The starting design is a 120-residue nanobody (VHH) modelled against a largely helical face of a DUF86 domain-containing protein from the Rhizobium/Agrobacterium group. All structures and outcomes here are computed, and none is measured by experiment.

Target sequence: MTTQGPVYYLDRMQKAADEACLFVRGMNGAAFAGNKLVQSAVAYSLCVIGAAAVELLEKHPEFEPEHPEVRWNELRDMGKRLLFDEASMGVEDLWTAVAHAVPELLSQLEAIRHWRAEGE

Starting binder sequence: QLQLVESGGGLVQAGGSMRLSCAASGTIDDYIMGWHRQAPGKQRELVARILTKLTAYDDSVKGRFTISRDNTKNTVYLQMNSLKVEDTAVYYCAASRFSSDSGLATKEYWGQGTQVTVSS

In silico complex, binder last:
């Protein structure tokens, strides 16, 4: 299989991040804490984001220093932890990720796409 | 419908090695792929998982088993080294993901299993 360009992995990250936000739409932290199915769906999305980040930076290692605003290490670490054991993150930390870290990532991904489209 | 077919099982002496394969009928890019096993009289247990390049292992197999994938063949492998009698089980390939396409839904698929027997 040929190496995919950076946009391929950015698209996967953005789609998973969009889905995570959709899963929690209209919820607050208390509602999230009471909904195991939504917690599992968010954990899955974070795994997908982390896996795409690992692949992006393996295939295009120059991308990390080019976009230091993204918390690359945190995304990858979260994905690896959640892959085997969803319970490795407490519900409060999982909520912080989907309520704050994921929207921040979406904003960053959108900015990256604009920058690359103009430079191409 | 994603179909999974395991192969590569059989009889092996303790200390030996064996490689299992799981061929999927379609792309596995978005799925968490995993190997589970069920010994006689026991519950099915997770052995290893992979999502693209992220991998995770049960403690009982770390350092002995390696999960990997070949995207060009839509195939997942389990390389089992230093096999022990307690590794004797039926090994099942599994694929899972969450989707928001028609509401929050879990997609999970299982193979029929392949027998691994480790003799002393």
């Amino acid at each position: 299989m040929t190496t995919q360009g950076p946009v391929y992995y950015l698209d996967r990250m953005q789609k998973a991040a969009d889905e995570a936000c959709l899963f929690v739409r209209g919820m607050n932290g208390a509602a999230f804490a009471g909904n195991k199915l939504v917690q599992s769906a968010v954990a899955y999305s974070l795994c997908v984001i982390g896996a795409a980040a690992v692949e992006l930076l393996e295939k295009h290692p120059e991308f990390e220093p080019e976009h230091p605003e993204v918390r690359w290490n945190e995304l990858r670490d979260m994905g690896k932890r959640l892959l085997f054991d969803e319970a490795s993150m407490g519900v409060e930390d999982l909520w912080t990720a989907v309520a704050h870290a994921v929207p921040e990532l979406l904003s960053q991904l959108e900015a990256i796409r604009h920058w690359r489209a103009e430079g191409e | 419908q994603l179909q999974l077919v395991e192969s590569g099982g059989g009889l092996v002496q303790a200390g030996g090695s064996m490689r299992l394969s799981c061929a999927a009928s379609g792309t596995i890019d978005d799925y968490i792929m995993g190997w589970h096993r069920q010994a006689p009289g026991k519950q099915r247990e997770l052995v290893a998982r992979i999502l693209t390049k992220l991998t995770a292992y049960d403690d009982s197999v770390k350092g002995r088993f390696t999960i990997s994938r070949d995207n060009t063949k839509n195939t997942v492998y389990l390389q089992m080294n230093s096999l022990k009698v307690e590794d004797t089980a039926v090994y099942y390939c599994a694929a899972s993901r969450f989707s928001s396409d028609s509401g929050l839904a879990t997609k999970e698929y299982w193979g029929q299993g392949t027998q691994v027997t480790v003799s002393s």

Residues are numbered sequentially along each chain, without an antibody numbering scheme. In the binder's CDR1, Asp30 forms a salt bridge with target Arg12 and a backbone hydrogen bond with target Tyr44, while Ile32 lies against target Tyr44 and Leu83. In CDR2, Leu51 covers target Cys47, Val48 and Ala51, and Thr52 and Lys53 meet an acidic edge formed by target Glu55 and Glu58. Binder Arg49, Leu54 and Ala56, with framework Leu46, line the target stretch from Gly79 to Phe84. CDR3 sets Arg97, Phe98, Ser100 and Leu104 against a patch that includes target Phe23, Leu37 and Tyr44.

Each variant is built on and compared with the template, the best design so far.

## Variant 1: A56V + T106P

Relative to the starting template, A56V + T106P makes the nanobody a better predicted binder. Binder Val56 keeps alanine's contacts with target Leu83 and Phe84 and also reaches Lys80. In CDR3, Pro106 rests on target Leu37, which threonine only grazes. The binder also gains hydrogen bonds from Arg49 to the target Phe84 backbone and from Ser100 to target Glu19. Fuller nonpolar packing is a plausible cause, though neither substitution is tested alone here. Both enter the template.

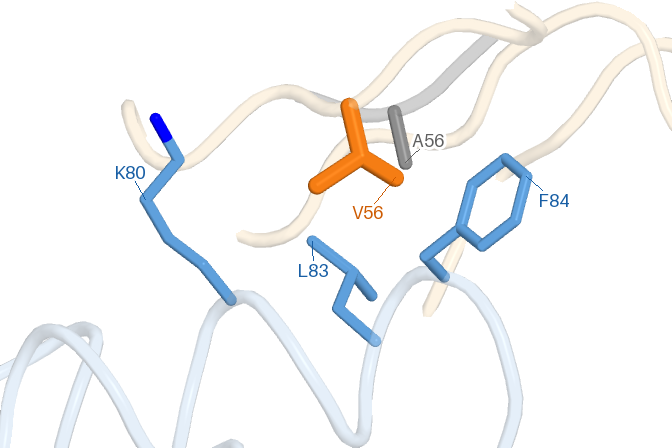
A56V is shown beside target Lys80, Leu83 and Phe84, with the old side chain gray, the new one orange and target residues blue. Only one of the repeated predictions is pictured each time, with dashes for its possible hydrogen bonds; the text counts only contacts that most of the models share.

## Variant 2: D58V + P106V

With D58V + P106V, the binder is predicted to hold the target about as firmly. CDR2 position 58 only brushes target Phe84 with either side chain. Binder Val106 gives up proline's contact with target Leu37, and the hydrogen bond from binder Ser100 to target Glu19 disappears, so neither contact seems essential. The template is unchanged.

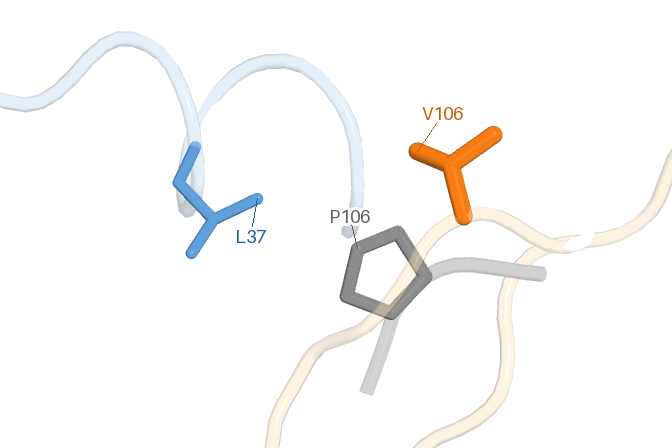
P106V is shown beside target Leu37.

## Variant 3: L51R + Y57F

The L51R + Y57F variant is classed as strongly affinity-reducing in the predictions. In the template, binder Leu51 sits on target Cys47, Val48, Ala51 and Leu83, whereas binder Tyr57 hardly reaches target Phe84. The variant cannot be placed reliably, so its contacts are unknown. Forcing a long, charged arginine into a nonpolar patch is the likelier problem, but that remains an inference. Neither substitution is kept.

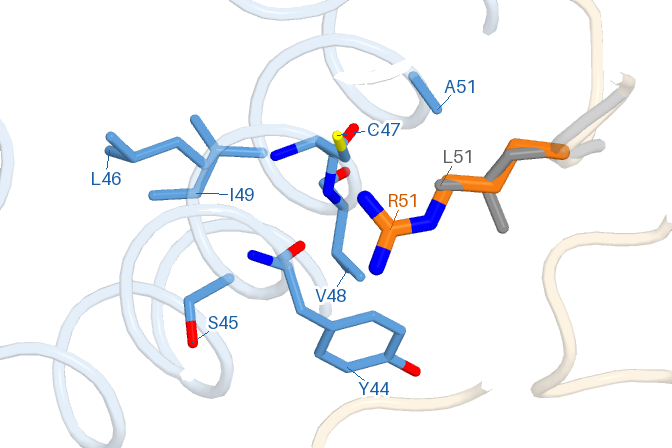
L51R is laid onto the template's pose, among target residues Tyr44 to Ile49 and Ala51.

## Variant 4: K53Y + V56Y

The K53Y + V56Y variant is predicted to engage the target far less strongly than the template. No dependable pose emerges. Tyrosine cannot reproduce the salt bridge from binder Lys53 to target Glu58, and its ring may be too large where binder Val56 meets target Lys80, Leu83 and Phe84. Either could be responsible, and the template stands.

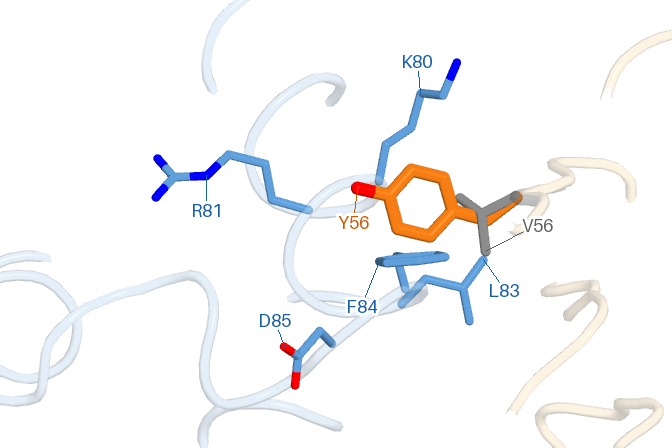
V56Y is laid onto the template's pose, near target Lys80, Arg81, Leu83, Phe84 and Asp85.

## Variant 5: T52A + F98A

Relative to the template, T52A + F98A gives a roughly equivalent predicted binder. Binder Ala52 loses threonine's hydrogen bond to target Glu55. Binder Ala98 still meets target Ala41 and Tyr44 but lacks the ring's reach to Leu37 and Ser40. Binder Pro106 picks up target Ser40, which may partly compensate, though the contacts do not fully explain the tolerance. The template keeps Thr52 and Phe98.

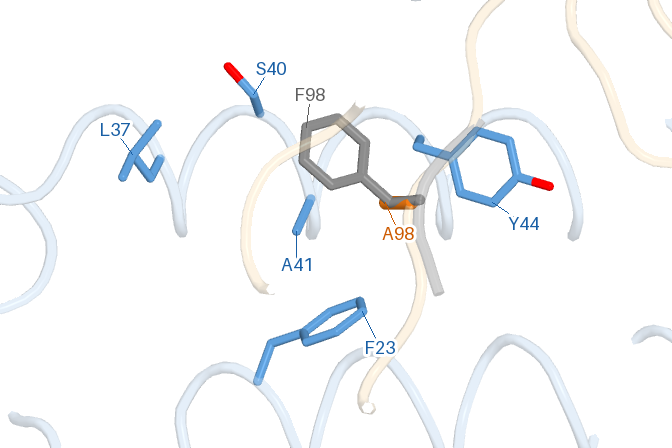
F98A is shown with target Phe23, Leu37, Ser40, Ala41 and Tyr44.

## Variant 6: I32V

With I32V, the binder is expected to hold the target less firmly. This CDR1 residue touches target Tyr44 and Leu83 both before and after. Valine is one carbon smaller, so it probably fills the space between them less completely. The template retains Ile32.

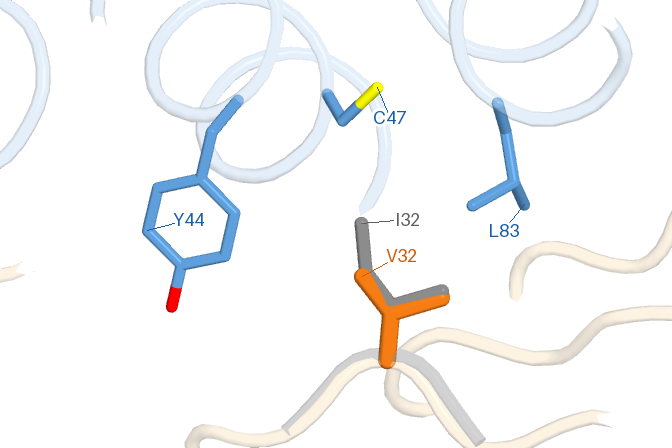
I32V is shown with target Tyr44, Cys47 and Leu83.

## Variant 7: A105S

The computed classification of A105S is affinity-neutral. Neither alanine nor serine at this CDR3 position makes lasting contact with the target, so the added hydroxyl presumably has little to gain or disturb. The substitution is not carried forward.

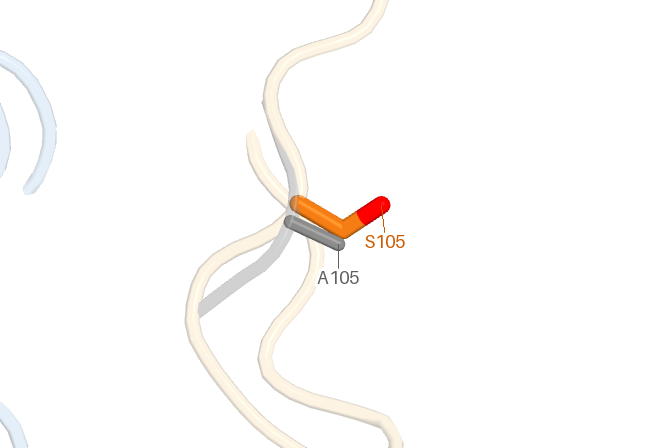
A105S is shown with no target residue near enough to draw.

## Variant 8: V56A + R97G

The V56A + R97G variant is modelled as engaging the target about as strongly as the template. Binder Ala56 lets go of target Lys80, and Gly97 in CDR3 loses most of arginine's contact with target Tyr44. Binder Arg49 drops its hydrogen bond to target Phe84, while binder Asp58 settles against that residue. Neither replaced side chain appears indispensable in this pairing. The template stays as it is.

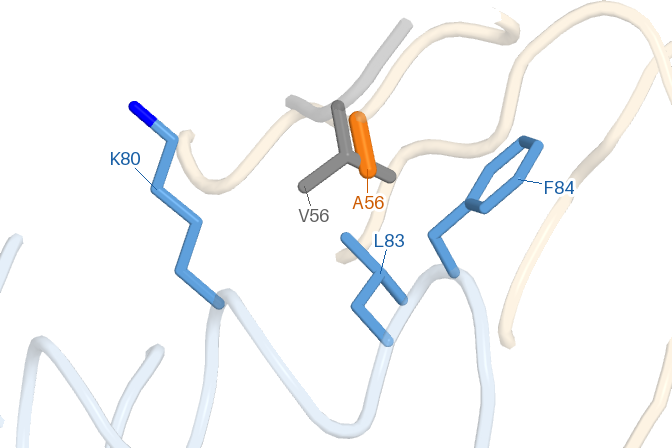
V56A is shown beside target Lys80, Leu83 and Phe84.

## Variant 9: R49F + L54Y

Against the template, R49F + L54Y makes a much poorer predicted binder. Binder Arg49 donates hydrogen bonds to the backbone of target Leu83 and Phe84, which a phenylalanine side chain cannot do. Binder Leu54 fits among target Ala51, Gly79, Lys80 and Leu83, where tyrosine may be too bulky. The variant's placement is too uncertain to confirm either explanation, and both substitutions are dropped.

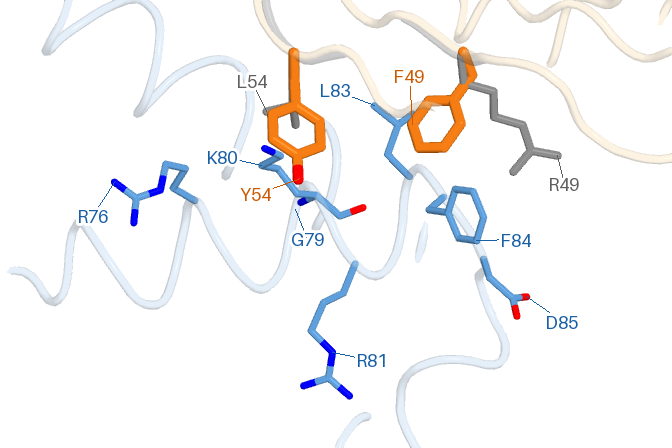
R49F + L54Y is laid onto the template's pose, near target residues including Gly79, Lys80, Leu83 and Phe84.

## Variant 10: R97W + P106M

With R97W + P106M, the binder's predicted hold on the target loosens. Binder Trp97 finds no stable partner to replace arginine's contact with target Tyr44, and binder Met106 lies on target Glu86 instead of Leu37. Binder Asp30 also loses its hydrogen bond to target Tyr44, and binder Leu51 leaves target Val48. Changes across all three loops suggest that the whole binder shifts. The template is retained.

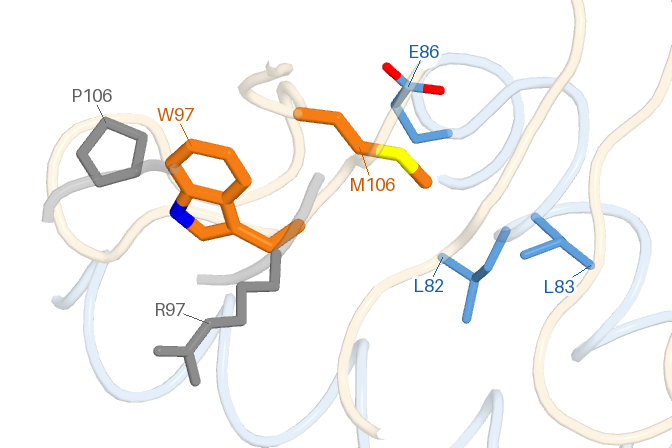
R97W + P106M is shown near target Leu82, Leu83 and Glu86, with the template laid onto the variant's pose.

## Variant 11: S100L

S100L is classed as neutral for predicted affinity. In CDR3, leucine gives up serine's hydrogen bond to target Glu19, keeps contact with target Phe23 and adds Leu22. Nonpolar packing seems to replace the polar contact at about equal value. The template keeps Ser100.

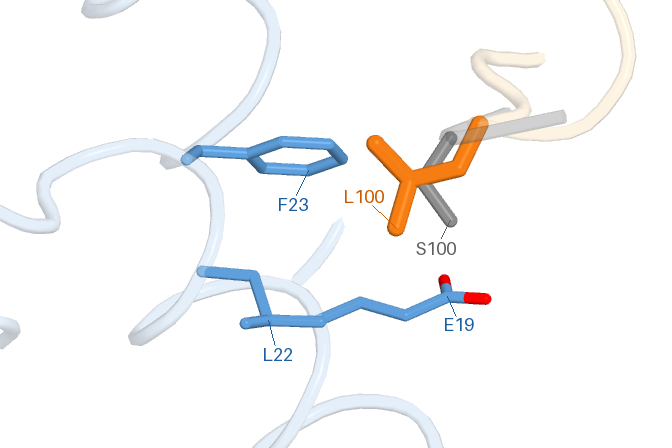
S100L is shown with target Glu19, Leu22 and Phe23.

## Variant 12: T52D

The T52D variant is predicted to engage the target more strongly than the template. Binder Thr52 hydrogen-bonds to target Glu55, whereas Asp52 forms a salt bridge with target Arg12 and rests against Ala51. The new charge pair may help, but aspartate also lies near the like charge of target Glu55, so its net electrostatic value is uncertain. Asp52 joins the template.

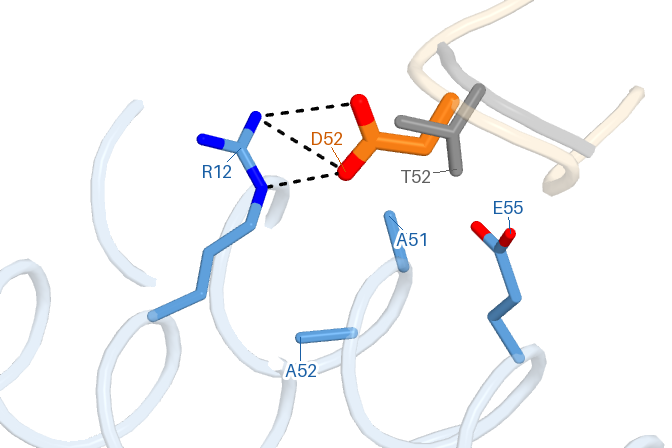
T52D is shown with target Arg12, Ala51, Ala52 and Glu55.

## Variant 13: V56A

Relative to the new template, V56A yields a comparable predicted binder. Alanine again loses target Lys80 while staying on Leu83 and Phe84. Binder Arg49 loses its bond to target Phe84 and binder Leu51 leaves target Leu83, while binder Ile32 gains target Cys47. Valine's extra reach apparently adds little, which hints that Pro106 contributes in variant 1. The template does not change.

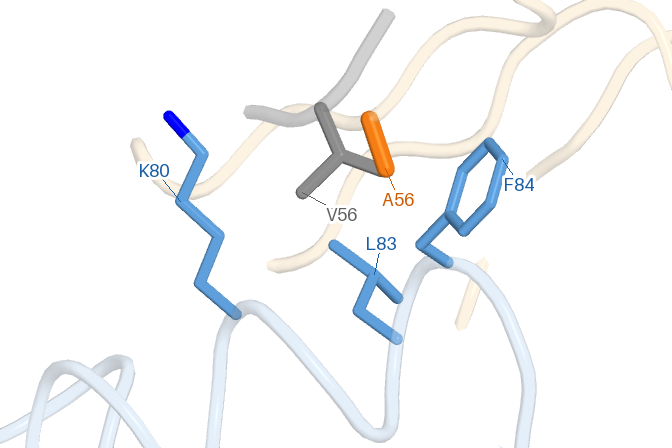
V56A is shown against target Lys80, Leu83 and Phe84.

## Variant 14: D52N

With D52N, the binder is expected to hold the target about as firmly. Binder Asn52 only skims target Arg12, Ala51 and Glu55, and binder Lys53 gains packing against target Glu58. Removing the charge removes both an attraction and a repulsion, which may cancel. The salt bridge alone therefore does not explain aspartate's advantage over threonine. Asp52 stays in the template.

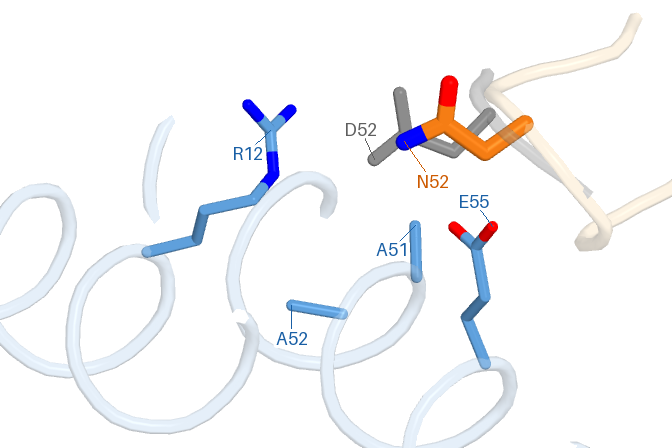
D52N is shown with target Arg12, Ala51, Ala52 and Glu55.

## Variant 15: K53E + S100L

The predicted classification of K53E + S100L is affinity-reducing. Binder Glu53 still lies against target Glu55 but now carries the same charge. Binder Leu100 trades a hydrogen bond to target Glu19 for packing against Glu19 and Phe23. Since S100L alone is neutral on the previous template, the charge reversal is the likelier cause, even though it removes a like-charge pairing with target Lys59. Neither is adopted.

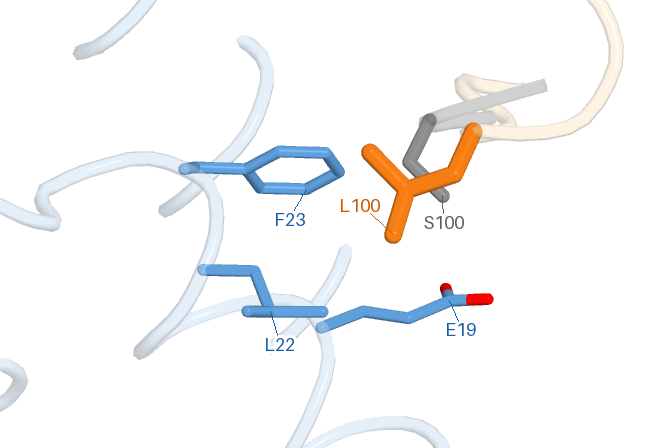
S100L is shown beside target Glu19, Leu22 and Phe23.

## Variant 16: V56A + S96V

The V56A + S96V variant is computed to engage the target more strongly than the template. V56A alone is neutral on this same template, which points to S96V, at least alongside binder Ala56. Yet CDR3 position 96 scarcely reaches target Tyr44 as either serine or valine, so direct contact does not explain the gain. Valine may instead shape the loop, where binder Leu104 gains target Val38 and binder Phe98 leaves target Leu37. Binder Ala56 again loses target Lys80, and binder Asp58 closes on target Phe84. Both substitutions enter the template.

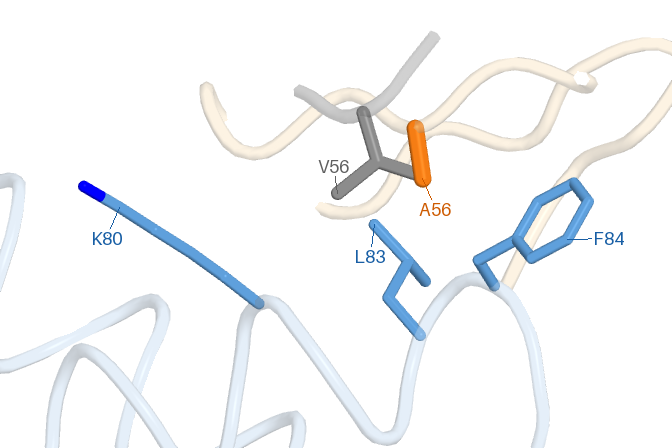
V56A is shown with target Lys80, Leu83 and Phe84.

## Variant 17: F98Q

Relative to the template, F98Q makes a far poorer predicted binder. Glutamine keeps the ring's contacts with target Phe23, Ala41 and Tyr44 but loses Ser40. Binder Ile32 leaves target Cys47, binder Arg97 leaves target Tyr44, and binder Ser100 loses its backbone hydrogen bond to target Glu19. Alanine is tolerated here in variant 5, so a polar amide in a nonpolar site may cost more than the missing ring, although the backgrounds differ. The template keeps Phe98.

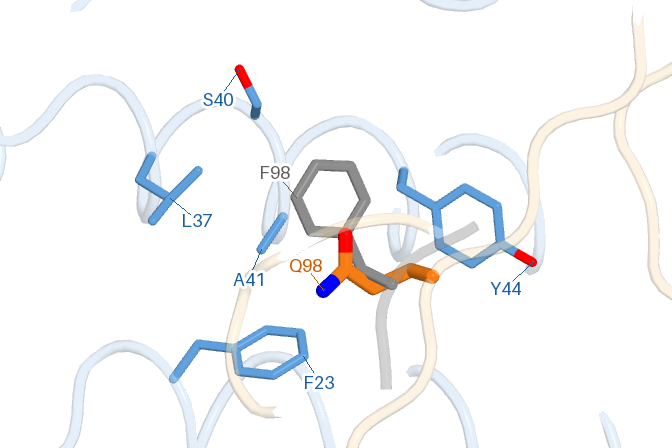
F98Q is shown with target Phe23, Leu37, Ser40, Ala41 and Tyr44.

## Variant 18: D52G + S100L

With D52G + S100L, the binder's modelled hold on the target is about the same. Binder Gly52 has no persistent contact, losing both the salt bridge to target Arg12 and the repulsion from Glu55. Binder Leu100 exchanges hydrogen bonding to target Glu19 for packing against Glu19, Leu22 and Phe23. Both may be even trades, and the template remains.

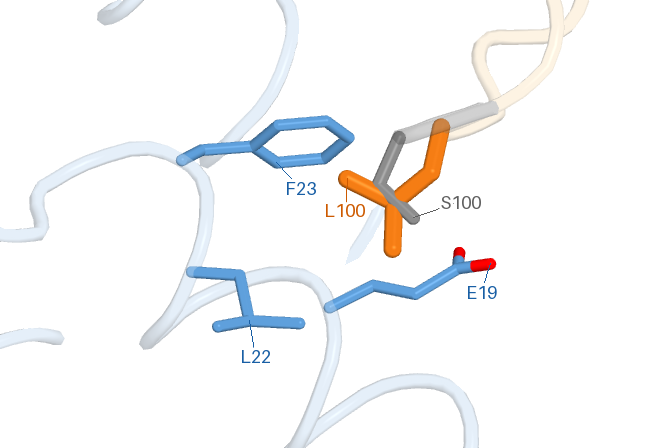
S100L is shown against target Glu19, Leu22 and Phe23.

## The resulting design and the target's preferences

The best design is variant 16, predicted to bind far better than the start and modelled with a confident interface. It carries T52D + S96V + T106P, with binder position 56 back at its starting alanine.

Final binder sequence: QLQLVESGGGLVQAGGSMRLSCAASGTIDDYIMGWHRQAPGKQRELVARILDKLTAYDDSVKGRFTISRDNTKNTVYLQMNSLKVEDTAVYYCAAVRFSSDSGLAPKEYWGQGTQVTVSS

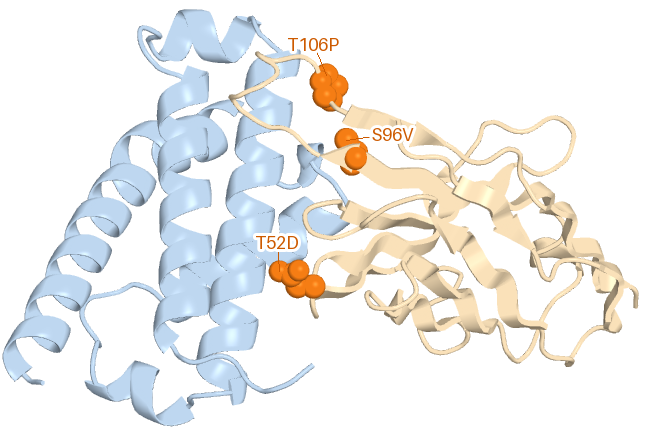
The whole final complex is shown with the target pale blue, the binder pale orange and the side chains of T52D + S96V + T106P as orange spheres.

The predictions favor a closely fitted nonpolar center over target Tyr44, Cys47, Val48, Ala51 and Leu83, supplied by binder Ile32, Leu51, Leu54 and Phe98. Single substitutions support isoleucine over valine at 32 and phenylalanine over glutamine at 98, while the case for the leucines rests on paired changes. Around this center, the favored model pairs binder Asp30 with target Arg12, binder Arg49 with the target Leu83 backbone, and binder Lys53 with target Glu58.

Elsewhere on the binder, the predictions favor valine at 96, alanine or valine at 56 and, more tentatively, proline at 106. Aspartate is preferred to threonine at 52, though asparagine does about as well. Position 100 accepts serine or leucine, and 105 alanine or serine.

Apart from I32V and F98Q, the warnings come from paired substitutions and are less certain individually. The predictions argue against a charge at binder position 51, an acid at 53, aromatic rings at 49, 53, 54 or 56, and tryptophan at 97 combined with methionine at 106.